Researcher: The target is the regulator of nucleoside diphosphate kinase from Rubripirellula obstinata, or possibly one domain of it: MLPDIITMNSTIELIDLDRDESETLTLVYPDEASSAEGKLSILSPLGSELLGRRVGESVTLHLLQRETRKRVQKVAFQPERVGAFNL

The starting binder is an antibody Fv: VH: QVQLQESGPGLVKPSETLSLTCTVSGGSIEKSFRSWIRQPPGKGLEWIGYILVFVLTEYNPSLKSRVTISVDTAKNQFSLNLNSVTAADTAVYYCARIGSPSENEKEGGPVVDVWGQGTPVTVSS VL: DIVMTQSPLSLPVTPGEPASMSCRSSQSLVNGDGYNLLDWYLQKPGQSPQLLIYLASKRFSGVSDRFSGSGSGTNFTLKISRVEAEDVGVYYCMQLFHLPFTFGPGTKVDIK

Here is the predicted structure of the unmutated complex.
């Protein structure tokens, strides 16, 4: 039972399906947003589409009459109830 | 009521880097496309590029080799860096928001709905 | 790049009379949903541009109903039903259909 679903504070690797480029970001509440730290607000266009998605799923954003497609490549394992975590 | 304010030096020497910052008030910077547009003296407008942080960055091909637009979400600011400037880069520089006048993006077109007041930049020895 | 042209480049006007200007694009600006991705902006002397018309024909919030836009494809028109002194400035069309976004050269409206 590994977390493969994006929740708040998940760290996510996304691949841009049109450019074959990847980026790592963390989904956070708005007051924690920081571009320098890779922290994406849940209220942003991308952040709101990512919550609840699974590894392997794609999101499509319709922005300025254009489509932008990203795929969830990885969701970082959260250190919680399965023991052995010091983060 | 979103407001945009440009800041930066008004005079830059040839071959150096032009650096400008736009401060956003009244809105979250990562929700909308942020853009730079310039206007040489007595001339028309030129779109420089835009960014939607973490999603997409695009530049005018005429400037792409020299330009970087970046966002600092902690400061609610975005910036323009233009390298290796010449006299041809003398212009008033506007920061701007590209958005939609309708929440239904298919029924609203992209528009430049918010403009900063503009900051003049002269490239001169 | 989509080349935008405007005519006339200079438009002397008399207050109270109508005015008309045109914009032409080098390619169609109609998207897959039938919308024309063309805006009109006014830059009054010493000011930043301000949006007047979007999607070729829709007035932006707060814009006087004296302004109307029309046209489709590659040919677009902006009309002012009765010119006022505050309408002086440069009118730019802008296409937002293909990158890079491009502006026309402007029509300078001035009082005779």
């Amino acid at each position: 039972m590994l977390p493969d679903i994006i929740t708040m504070n998940s760290t996510i690797e996304l691949i841009d399906l049109d450019r074959d480029e990847s980026e790592t970001l963390t989904l956070v509440y708005p007051d924690e947003a920081s571009s320098a730290e890779g922290k994406l607000s849940i209220l942003s266009p991308l952040g709101s589409e990512l919550l609840g998605r699974r590894v392997g799923e794609s999101v499509t954003l319709h922005l300025l009459q254009r489509e932008t497609r990203k795929r969830v490549q990885k969701v970082a394992f959260q250190p919680e109830r399965v023991g052995a975590f010091n983060l | 009521q979103v407001q945009l304010q440009e800041s930066g030096p008004g005079l830059v020497k040839p071959s150096e880097t032009l650096s400008l910052t736009c401060t956003v008030s009244g809105g979250s910077i990562e929700k909308s496309f942020r853009s730079w547009i310039r206007q040489p003296p007595g001339k028309g407008l030129e779109w420089i590029g835009y960014i939607l942080v973490f999603v997409l960055t695009e530049y005018n091909p005429s400037l792409k080799s020299r330009v970087t637009i970046s966002v600092d979400t902690a400061k609610n600011q975005f910036s323009l860096n233009l390298n290796s400037v010449t006299a041809a880069d003398t212009a008033v520089y506007y920061c701007a928001r590209i958005g939609s006048p309708s929440e239904n993006e298919k029924e609203g077109g992209p528009v430049v709905d918010v403009w900063g007041q503009g900051t003049p930049v002269t490239v001169s020895s | 790049d989509i080349v935008m042209t405007q005519s006339p480049l200079s438009l002397p006007v008399t207050p109270g009379e109508p005015a008309s200007m045109s914009c032409r694009s080098s390619q169609s600006l109609v998207n897959g949903d039938g919308y024309n991705l063309l805006d009109w902006y006014l830059q009054k002397p010493g000011q930043s541009p301000q949006l007047l018309i979007y999607l070729a024909s829709k007035r932006f919030s707060g814009v006087s109903d004296r302004f109307s836009g029309s046209g489709s494809g590659t040919n677009f028109t902006l009309k002012i039903s009765r010119v006022e002194a505050e309408d002086v400035g440069v009118y730019y069309c802008m296409q937002l259909f293909h990158l890079p976004f491009t502006f026309g050269p402007g029509t300078k409206v001035d009082i005779k």

Where does it sit?

Modeller: It covers strands, loops and helical residues, including a largely hydrophobic patch around the target's Leu25, Leu40 and Pro45, and a stretch from Leu63 to Arg66. Binder residues are marked VH or VL and numbered sequentially along each chain, without an antibody numbering scheme. All structures and binding changes here are computed, and none is confirmed by measurement.

Researcher: Call the best design so far the parent. How does a candidate with VL Asn31→Ser/Leu99→Ile stack up against it?

Modeller: Behind it in predicted binding. In the parent, VL Asn31 in CDR-L1 hydrogen-bonds to the target's Gln65, and VL Leu99 in CDR-L3 rests against Arg66. The shorter serine may not reach its partner, but the candidate cannot be placed reliably, so either substitution could be responsible.

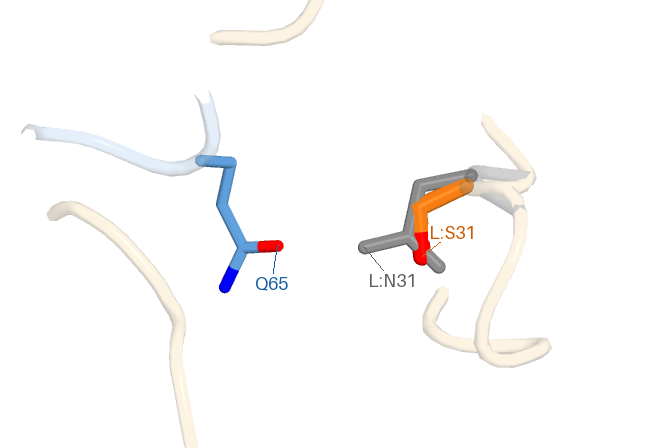
VL Asn31→Ser by Gln65, overlaid on the parent's pose, with the old side chain gray, the new one orange and target residues blue. Each close-up shows one of several predicted models, with close polar atoms joined by dashes; the discussion ignores those that don't recur across predictions.

Researcher: If the parent acquires VH Glu30→Asp/Leu56→Glu and VL Leu99→Val, which way does binding move?

Modeller: Downward, by prediction. VH Glu30 in CDR-H1 lies against the target's Ser41 and Ser44, while VH Leu56 grazes Arg19 and Thr68. Shortening VH position 30 and VL position 99 may loosen the fit, though no dependable pose emerges to show it.

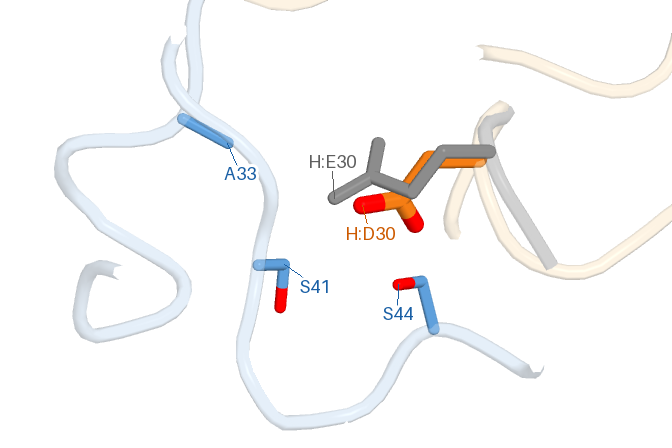
VH Glu30→Asp near the target's Ala33, Ser41 and Ser44.

Researcher: Would VH Glu58→Asp/Lys106→Gln compromise the hold?

Modeller: Unlikely; the modelled hold stays the same. In CDR-H2, VH Asp58 keeps the salt bridge to the target's Arg19 and adds one to Arg66, so a shorter acid seems adequate. VH Tyr50 gains a hydrogen bond to Arg66 while VL Leu99 loses touch with it. Neither residue at VH position 106 makes lasting contact. The parent stays.

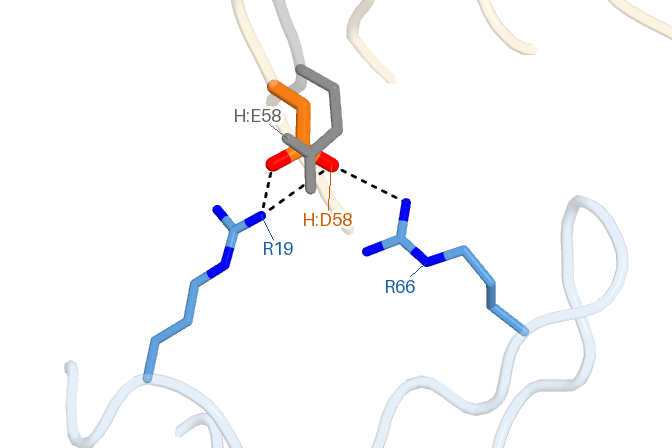
VH Glu58→Asp with the target's Arg19 and Arg66.

Researcher: Does VH Glu30→Trp/Lys31→Ser/Gly99→Ile make a better or a worse binder?

Modeller: A better one in the predictions, and it becomes the parent. VH Trp30 spreads over the target's Ala33, Leu40 and Ser41, where glutamate met only serines. VH Ser31 gives up lysine's contact with Leu43 and brushes Pro45, and VH Ile99 just reaches Leu64. A broad ring covering nonpolar surface is a plausible cause, but the substitutions are not separated.

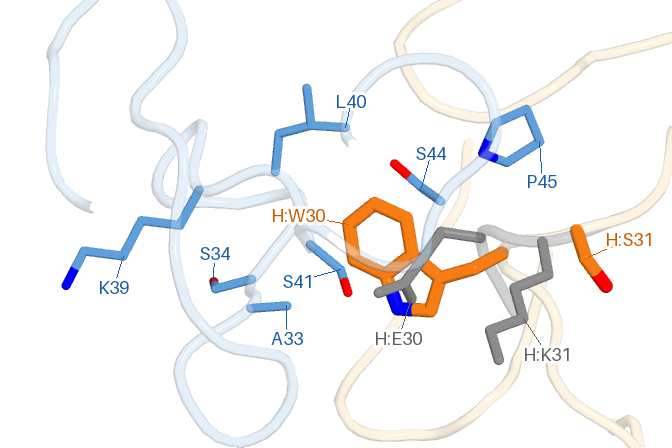
VH Glu30→Trp/Lys31→Ser near the target's Ala33, Leu40, Ser41 and Pro45.

Researcher: Is binding lower or higher after VH Tyr50→Arg/Phe54→Arg and VL Leu37→Val?

Modeller: Far lower, as computed, with no trustworthy pose. In the parent, VH Phe54 in CDR-H2 nestles among the target's Leu25, Ser35, Gly38 and Leu40, VH Tyr50 meets Leu64, and VL Leu37 meets Gln65. Burying arginine's charge among leucines is probably costly, though the other substitutions may contribute.

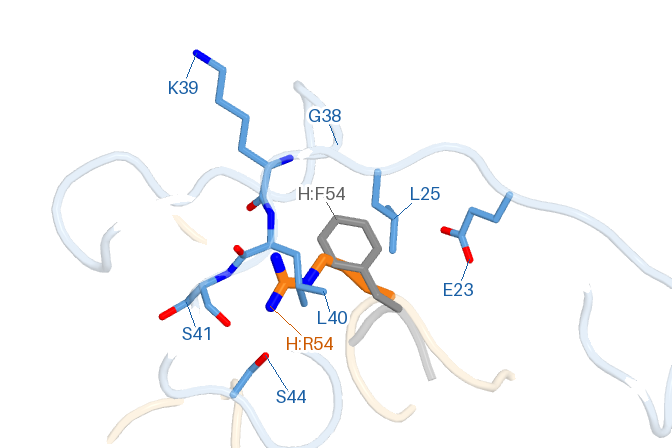
VH Phe54→Arg overlaid on the parent's pose, near the target's Leu25, Gly38 and Leu40.

Researcher: How does VH Ile98→Thr compare with the parent?

Modeller: Roughly level in prediction, so it is not kept. This CDR-H3 position touches the target's Leu64 either way, suggesting that threonine's smaller branched side chain suffices. VH Glu58 also gains a salt bridge to Arg66, without evident benefit.

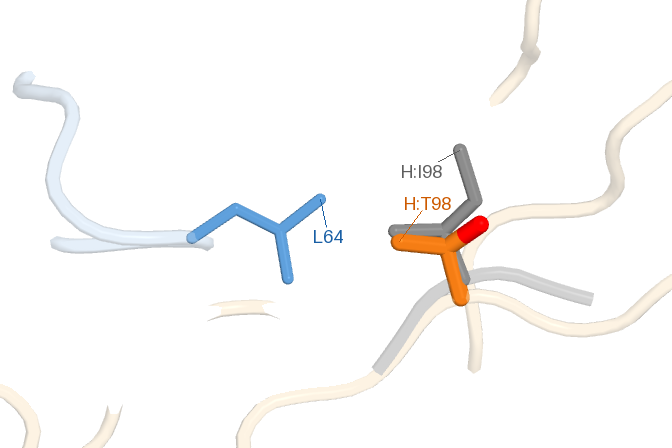
VH Ile98→Thr beside the target's Leu64.

Researcher: Suppose the parent takes VH Ser31→Gly/Phe33→Leu/Phe54→Leu. Where does binding go?

Modeller: Sharply downward, the predictions say, and the placement becomes uncertain. VH Phe33 normally covers the target's Leu63 and Leu64, and VH Phe54 occupies the patch by Leu25. Leucine remains hydrophobic but lacks their flat rings, so shape may matter. Glycine could also make CDR-H1 more flexible.

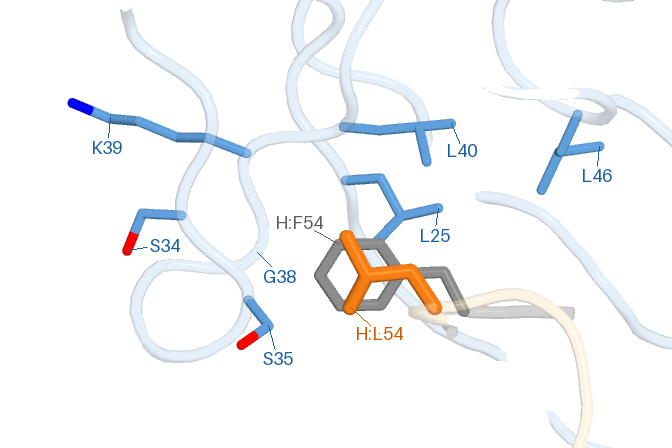
VH Phe54→Leu near the target's Leu25, Ser35 and Leu40.

Researcher: Would VH Glu58→Pro with VL Leu96→Val weaken the grip?

Modeller: Yes, it is expected to weaken greatly, and no convincing pose remains. Proline cannot make VH Glu58's salt bridge to the target's Arg19, and it constrains the backbone, which may distort CDR-H2. VL Leu96 only skims Arg66, but its replacement cannot be cleared of blame.

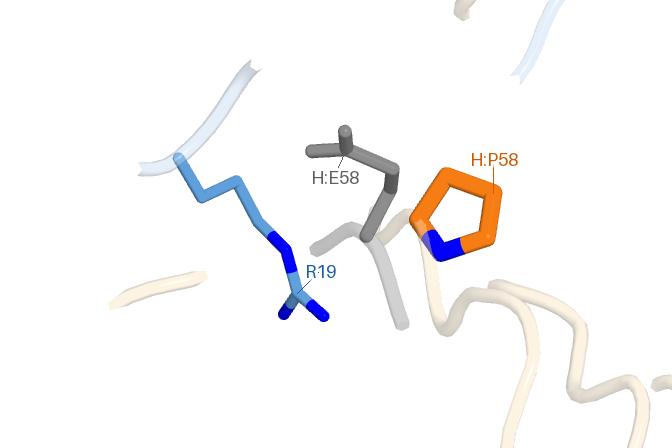
VH Glu58→Pro beside the target's Arg19.

Researcher: Is the binder better or worse with VH Phe33→Met/Ile99→Met and VL Leu99→Tyr?

Modeller: Much worse, by prediction. Flexible methionine may cover the target's Leu63 and Leu64 less well than VH Phe33 does. The other positions only lightly touch Leu64 and Arg66 in the parent, although tyrosine could crowd the latter. Without a reliable pose, these remain guesses.

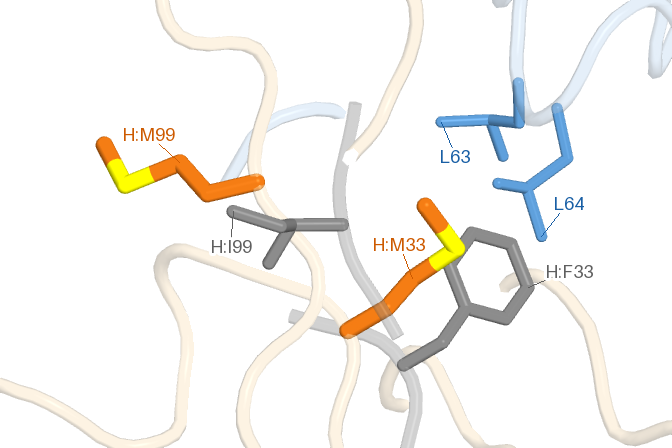
VH Phe33→Met/Ile99→Met with the target's Leu63 and Leu64.

Researcher: Does binding fall or rise after VH Trp30→Met/Glu58→Trp/Lys106→Phe?

Modeller: Neither; predicted binding is essentially the same, and the parent stays. The pose differs, however. VH positions 30 and 58 lose their contacts, while VH position 106 leaves the target's His62 and Gln65 and, as phenylalanine, settles against Glu23, Leu25, Leu40 and Leu46. That patch seems to favor an aromatic ring even from another loop, perhaps offsetting the losses.

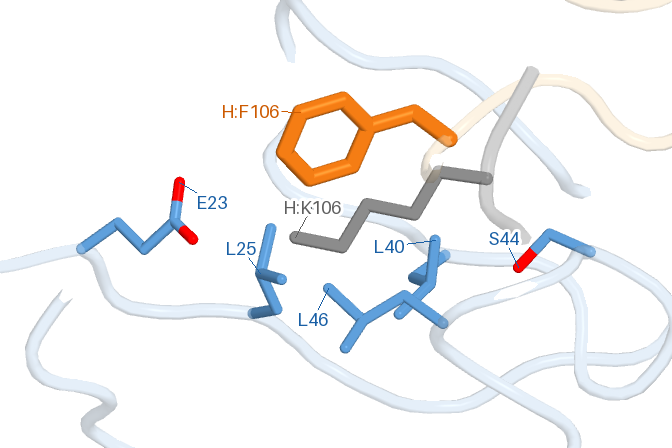
VH Lys106→Phe near the target's Leu25, Leu40 and Leu46, with the parent overlaid on the new pose.

Researcher: Where does VH Trp30→Tyr with VL Leu99→Pro stand against the parent?

Modeller: Behind it, as modelled, with its placement unresolved. Tyrosine offers less surface than VH Trp30 to the target's Ala33, Leu40 and Ser41, and proline may reshape CDR-L3 beside Arg66. Either could explain the loss.

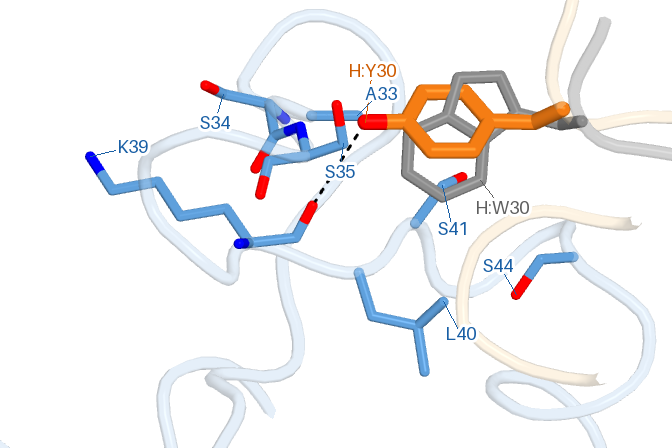
VH Trp30→Tyr near the target's Ala33, Leu40 and Ser41.

Researcher: Given VH Phe33→Leu/Gly109→Phe and VL Leu99→Ile, which direction does binding take?

Modeller: Downward in the calculations, and the pose is unclear. The ring over the target's Leu63 and Leu64 is removed again, while a bulky one replaces VH Gly109 close to Gln65, where room may be scarce. VL position 99, beside Arg66, changes too, so no single cause is established.

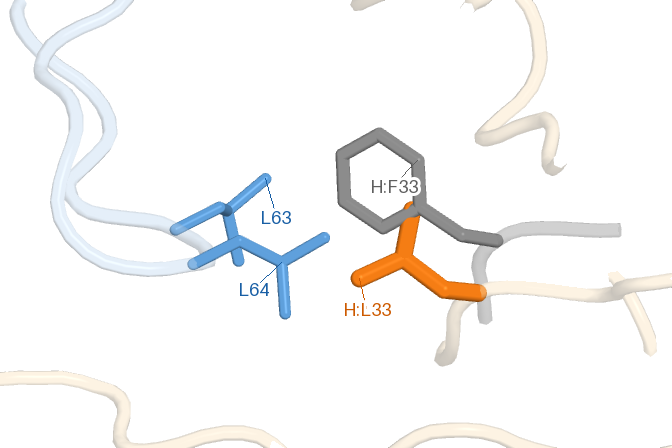
VH Phe33→Leu with the target's Leu63 and Leu64.

Researcher: Would VH Tyr50→Lys compromise the hold?

Modeller: Probably not; the computed hold is unchanged, and tyrosine stays. VH Lys50 still lies against the target's Leu64, presumably using its hydrocarbon stem, and VH Glu58 gains the Arg66 salt bridge. A positive charge is therefore tolerated here, which shifts suspicion in the earlier arginine candidate toward VH position 54.

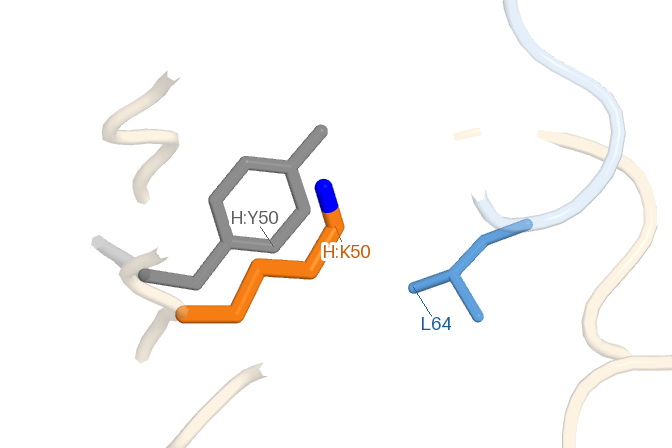
VH Tyr50→Lys beside the target's Leu64.

Researcher: Does VH Ser31→Val give a better or a worse binder?

Modeller: Neither; it is predicted to be comparable and is not carried forward. Serine brushes the target's Pro45, and valine brushes Leu43 as well, probably too lightly to matter. The bridge from VH Glu58 to Arg66 appears again without a gain.

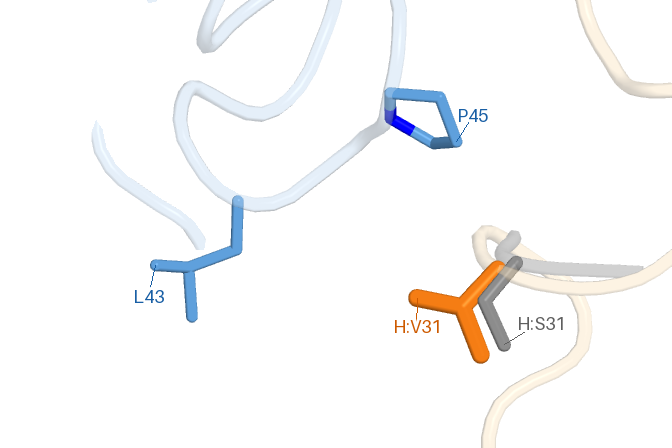
VH Ser31→Val near the target's Leu43 and Pro45.

Researcher: Is binding lower or higher after VL Phe97→Leu/Phe101→Tyr?

Modeller: Higher, by prediction, making this the new parent. In CDR-L3, VL position 97 loses its backbone hydrogen bond to the target's Arg66, and VL position 101 shifts its light contact from Arg66 to Leu64. VH Glu58 switches from Arg19 to Arg66. These contacts do not readily explain the gain.

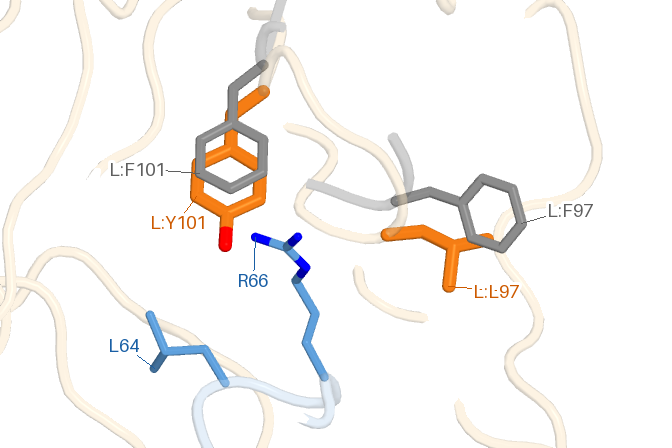
VL Phe97→Leu/Phe101→Tyr with the target's Leu64 and Arg66.

Researcher: How does VH Phe54→Tyr with VL Leu99→Gln/Tyr101→Ile measure up?

Modeller: It trails the parent in predicted binding. VH Tyr54 keeps the target's Leu25, Gly38 and Leu40 and gains a backbone hydrogen bond to Lys70, but loses Ser35. VH Trp30 trades Leu40 for Pro30 and Leu43, and VH Val55 gains Thr68. VL Gln99 only grazes Arg66, and VL Ile101 leaves Leu64. The thinner VL contact could matter as much as the added hydroxyl.

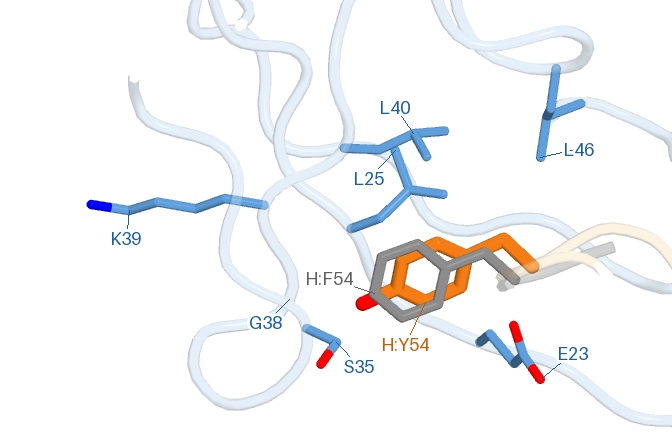
VH Phe54→Tyr near the target's Leu25, Ser35 and Leu40.

Researcher: If the parent acquires VH Ile29→Val, which way does binding move?

Modeller: Upward, as modelled, and the substitution is kept. Neither side chain steadily touches the target, so the effect is probably indirect. Neighboring VH Trp30 moves from Ala33 and Leu40 to the target's Pro30 and Leu43, and VH Glu105 gains contact with His62. The smaller residue may let CDR-H1 settle differently, though a similar tryptophan shift accompanied the previous candidate's loss.

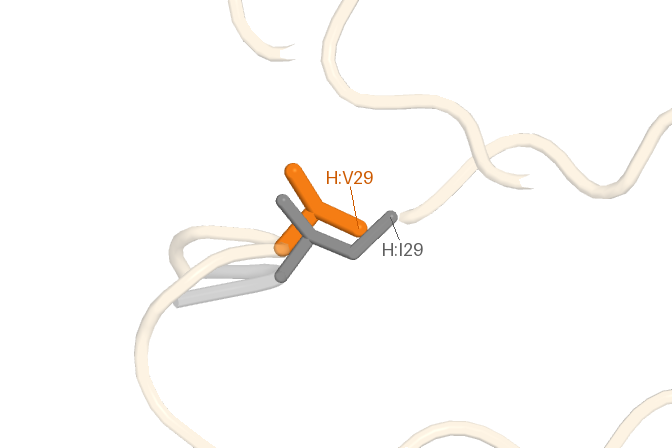
VH Ile29→Val, with no target residue close enough to be drawn.

Researcher: Would VH Ser32→His/Val53→Leu/Ile98→Thr loosen the hold?

Modeller: Unlikely; the predicted hold tightens, and this becomes the parent. VH Leu53 sits firmly against the target's Ser35, which valine only skimmed. VH His32 makes no steady contact, and VH Thr98 retains Leu64. VH Trp30 regains Ala33, and VH Lys106 gains a backbone hydrogen bond to Gln65. Threonine alone was neutral in an earlier parent, so leucine's longer reach is a plausible but unisolated cause.

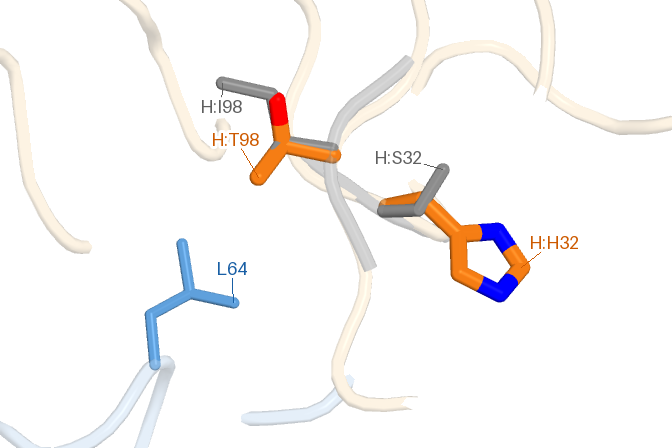
VH Ile98→Thr/Ser32→His with the target's Leu64.

Researcher: Which design is best overall?

Modeller: That one, with a confidently modelled interface and far better predicted binding than the start. It carries VH Ile29→Val/Glu30→Trp/Lys31→Ser/Ser32→His/Val53→Leu/Ile98→Thr/Gly99→Ile and VL Phe97→Leu/Phe101→Tyr.

Its sequence is: VH: QVQLQESGPGLVKPSETLSLTCTVSGGSVWSHFRSWIRQPPGKGLEWIGYILLFVLTEYNPSLKSRVTISVDTAKNQFSLNLNSVTAADTAVYYCARTISPSENEKEGGPVVDVWGQGTPVTVSS VL: DIVMTQSPLSLPVTPGEPASMSCRSSQSLVNGDGYNLLDWYLQKPGQSPQLLIYLASKRFSGVSDRFSGSGSGTNFTLKISRVEAEDVGVYYCMQLLHLPYTFGPGTKVDIK

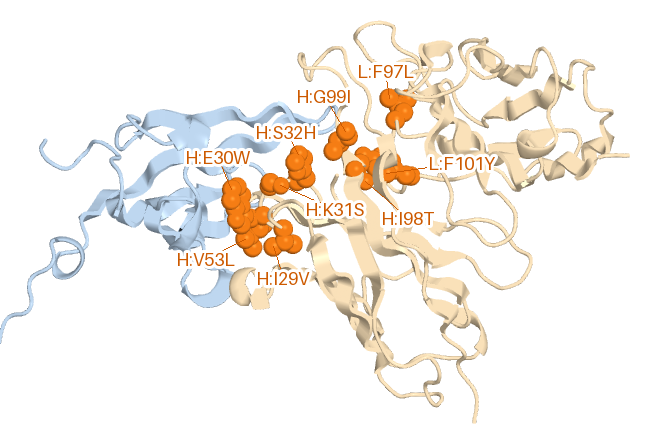
The final complex, with the target pale blue, the binder pale orange and side chains that differ from the start as orange spheres.

Researcher: So what does this target want from a binder?

Modeller: The predictions favor aromatic rings on its hydrophobic surfaces: VH Trp30 across the target's Pro30, Ala33 and Leu43, VH Phe54 against Leu25 and Leu40, and VH Phe33 over Leu63 and Leu64. Aliphatic side chains fill in around them, with VH Leu52 at Pro45, VH Leu53 at Ser35 and VH Val55 at Leu46 and Leu61. VH positions 31, 50 and 98 tolerate some variation.

Polar partners complete the modelled interface. An acid at VH position 58 pairs with the target's Arg19 and Arg66, VL Asn31 and the CDR-H3 backbone hydrogen-bond to Gln65, and framework VH Val71 and Thr73 bond to Ser35.

The predictions discourage replacing VH Phe33, VH Phe54 or VL Leu99, putting charge into the leucine patch, and introducing proline at VH position 58 or VL position 99. Those warnings all come from combined substitutions, so each individual cost remains uncertain.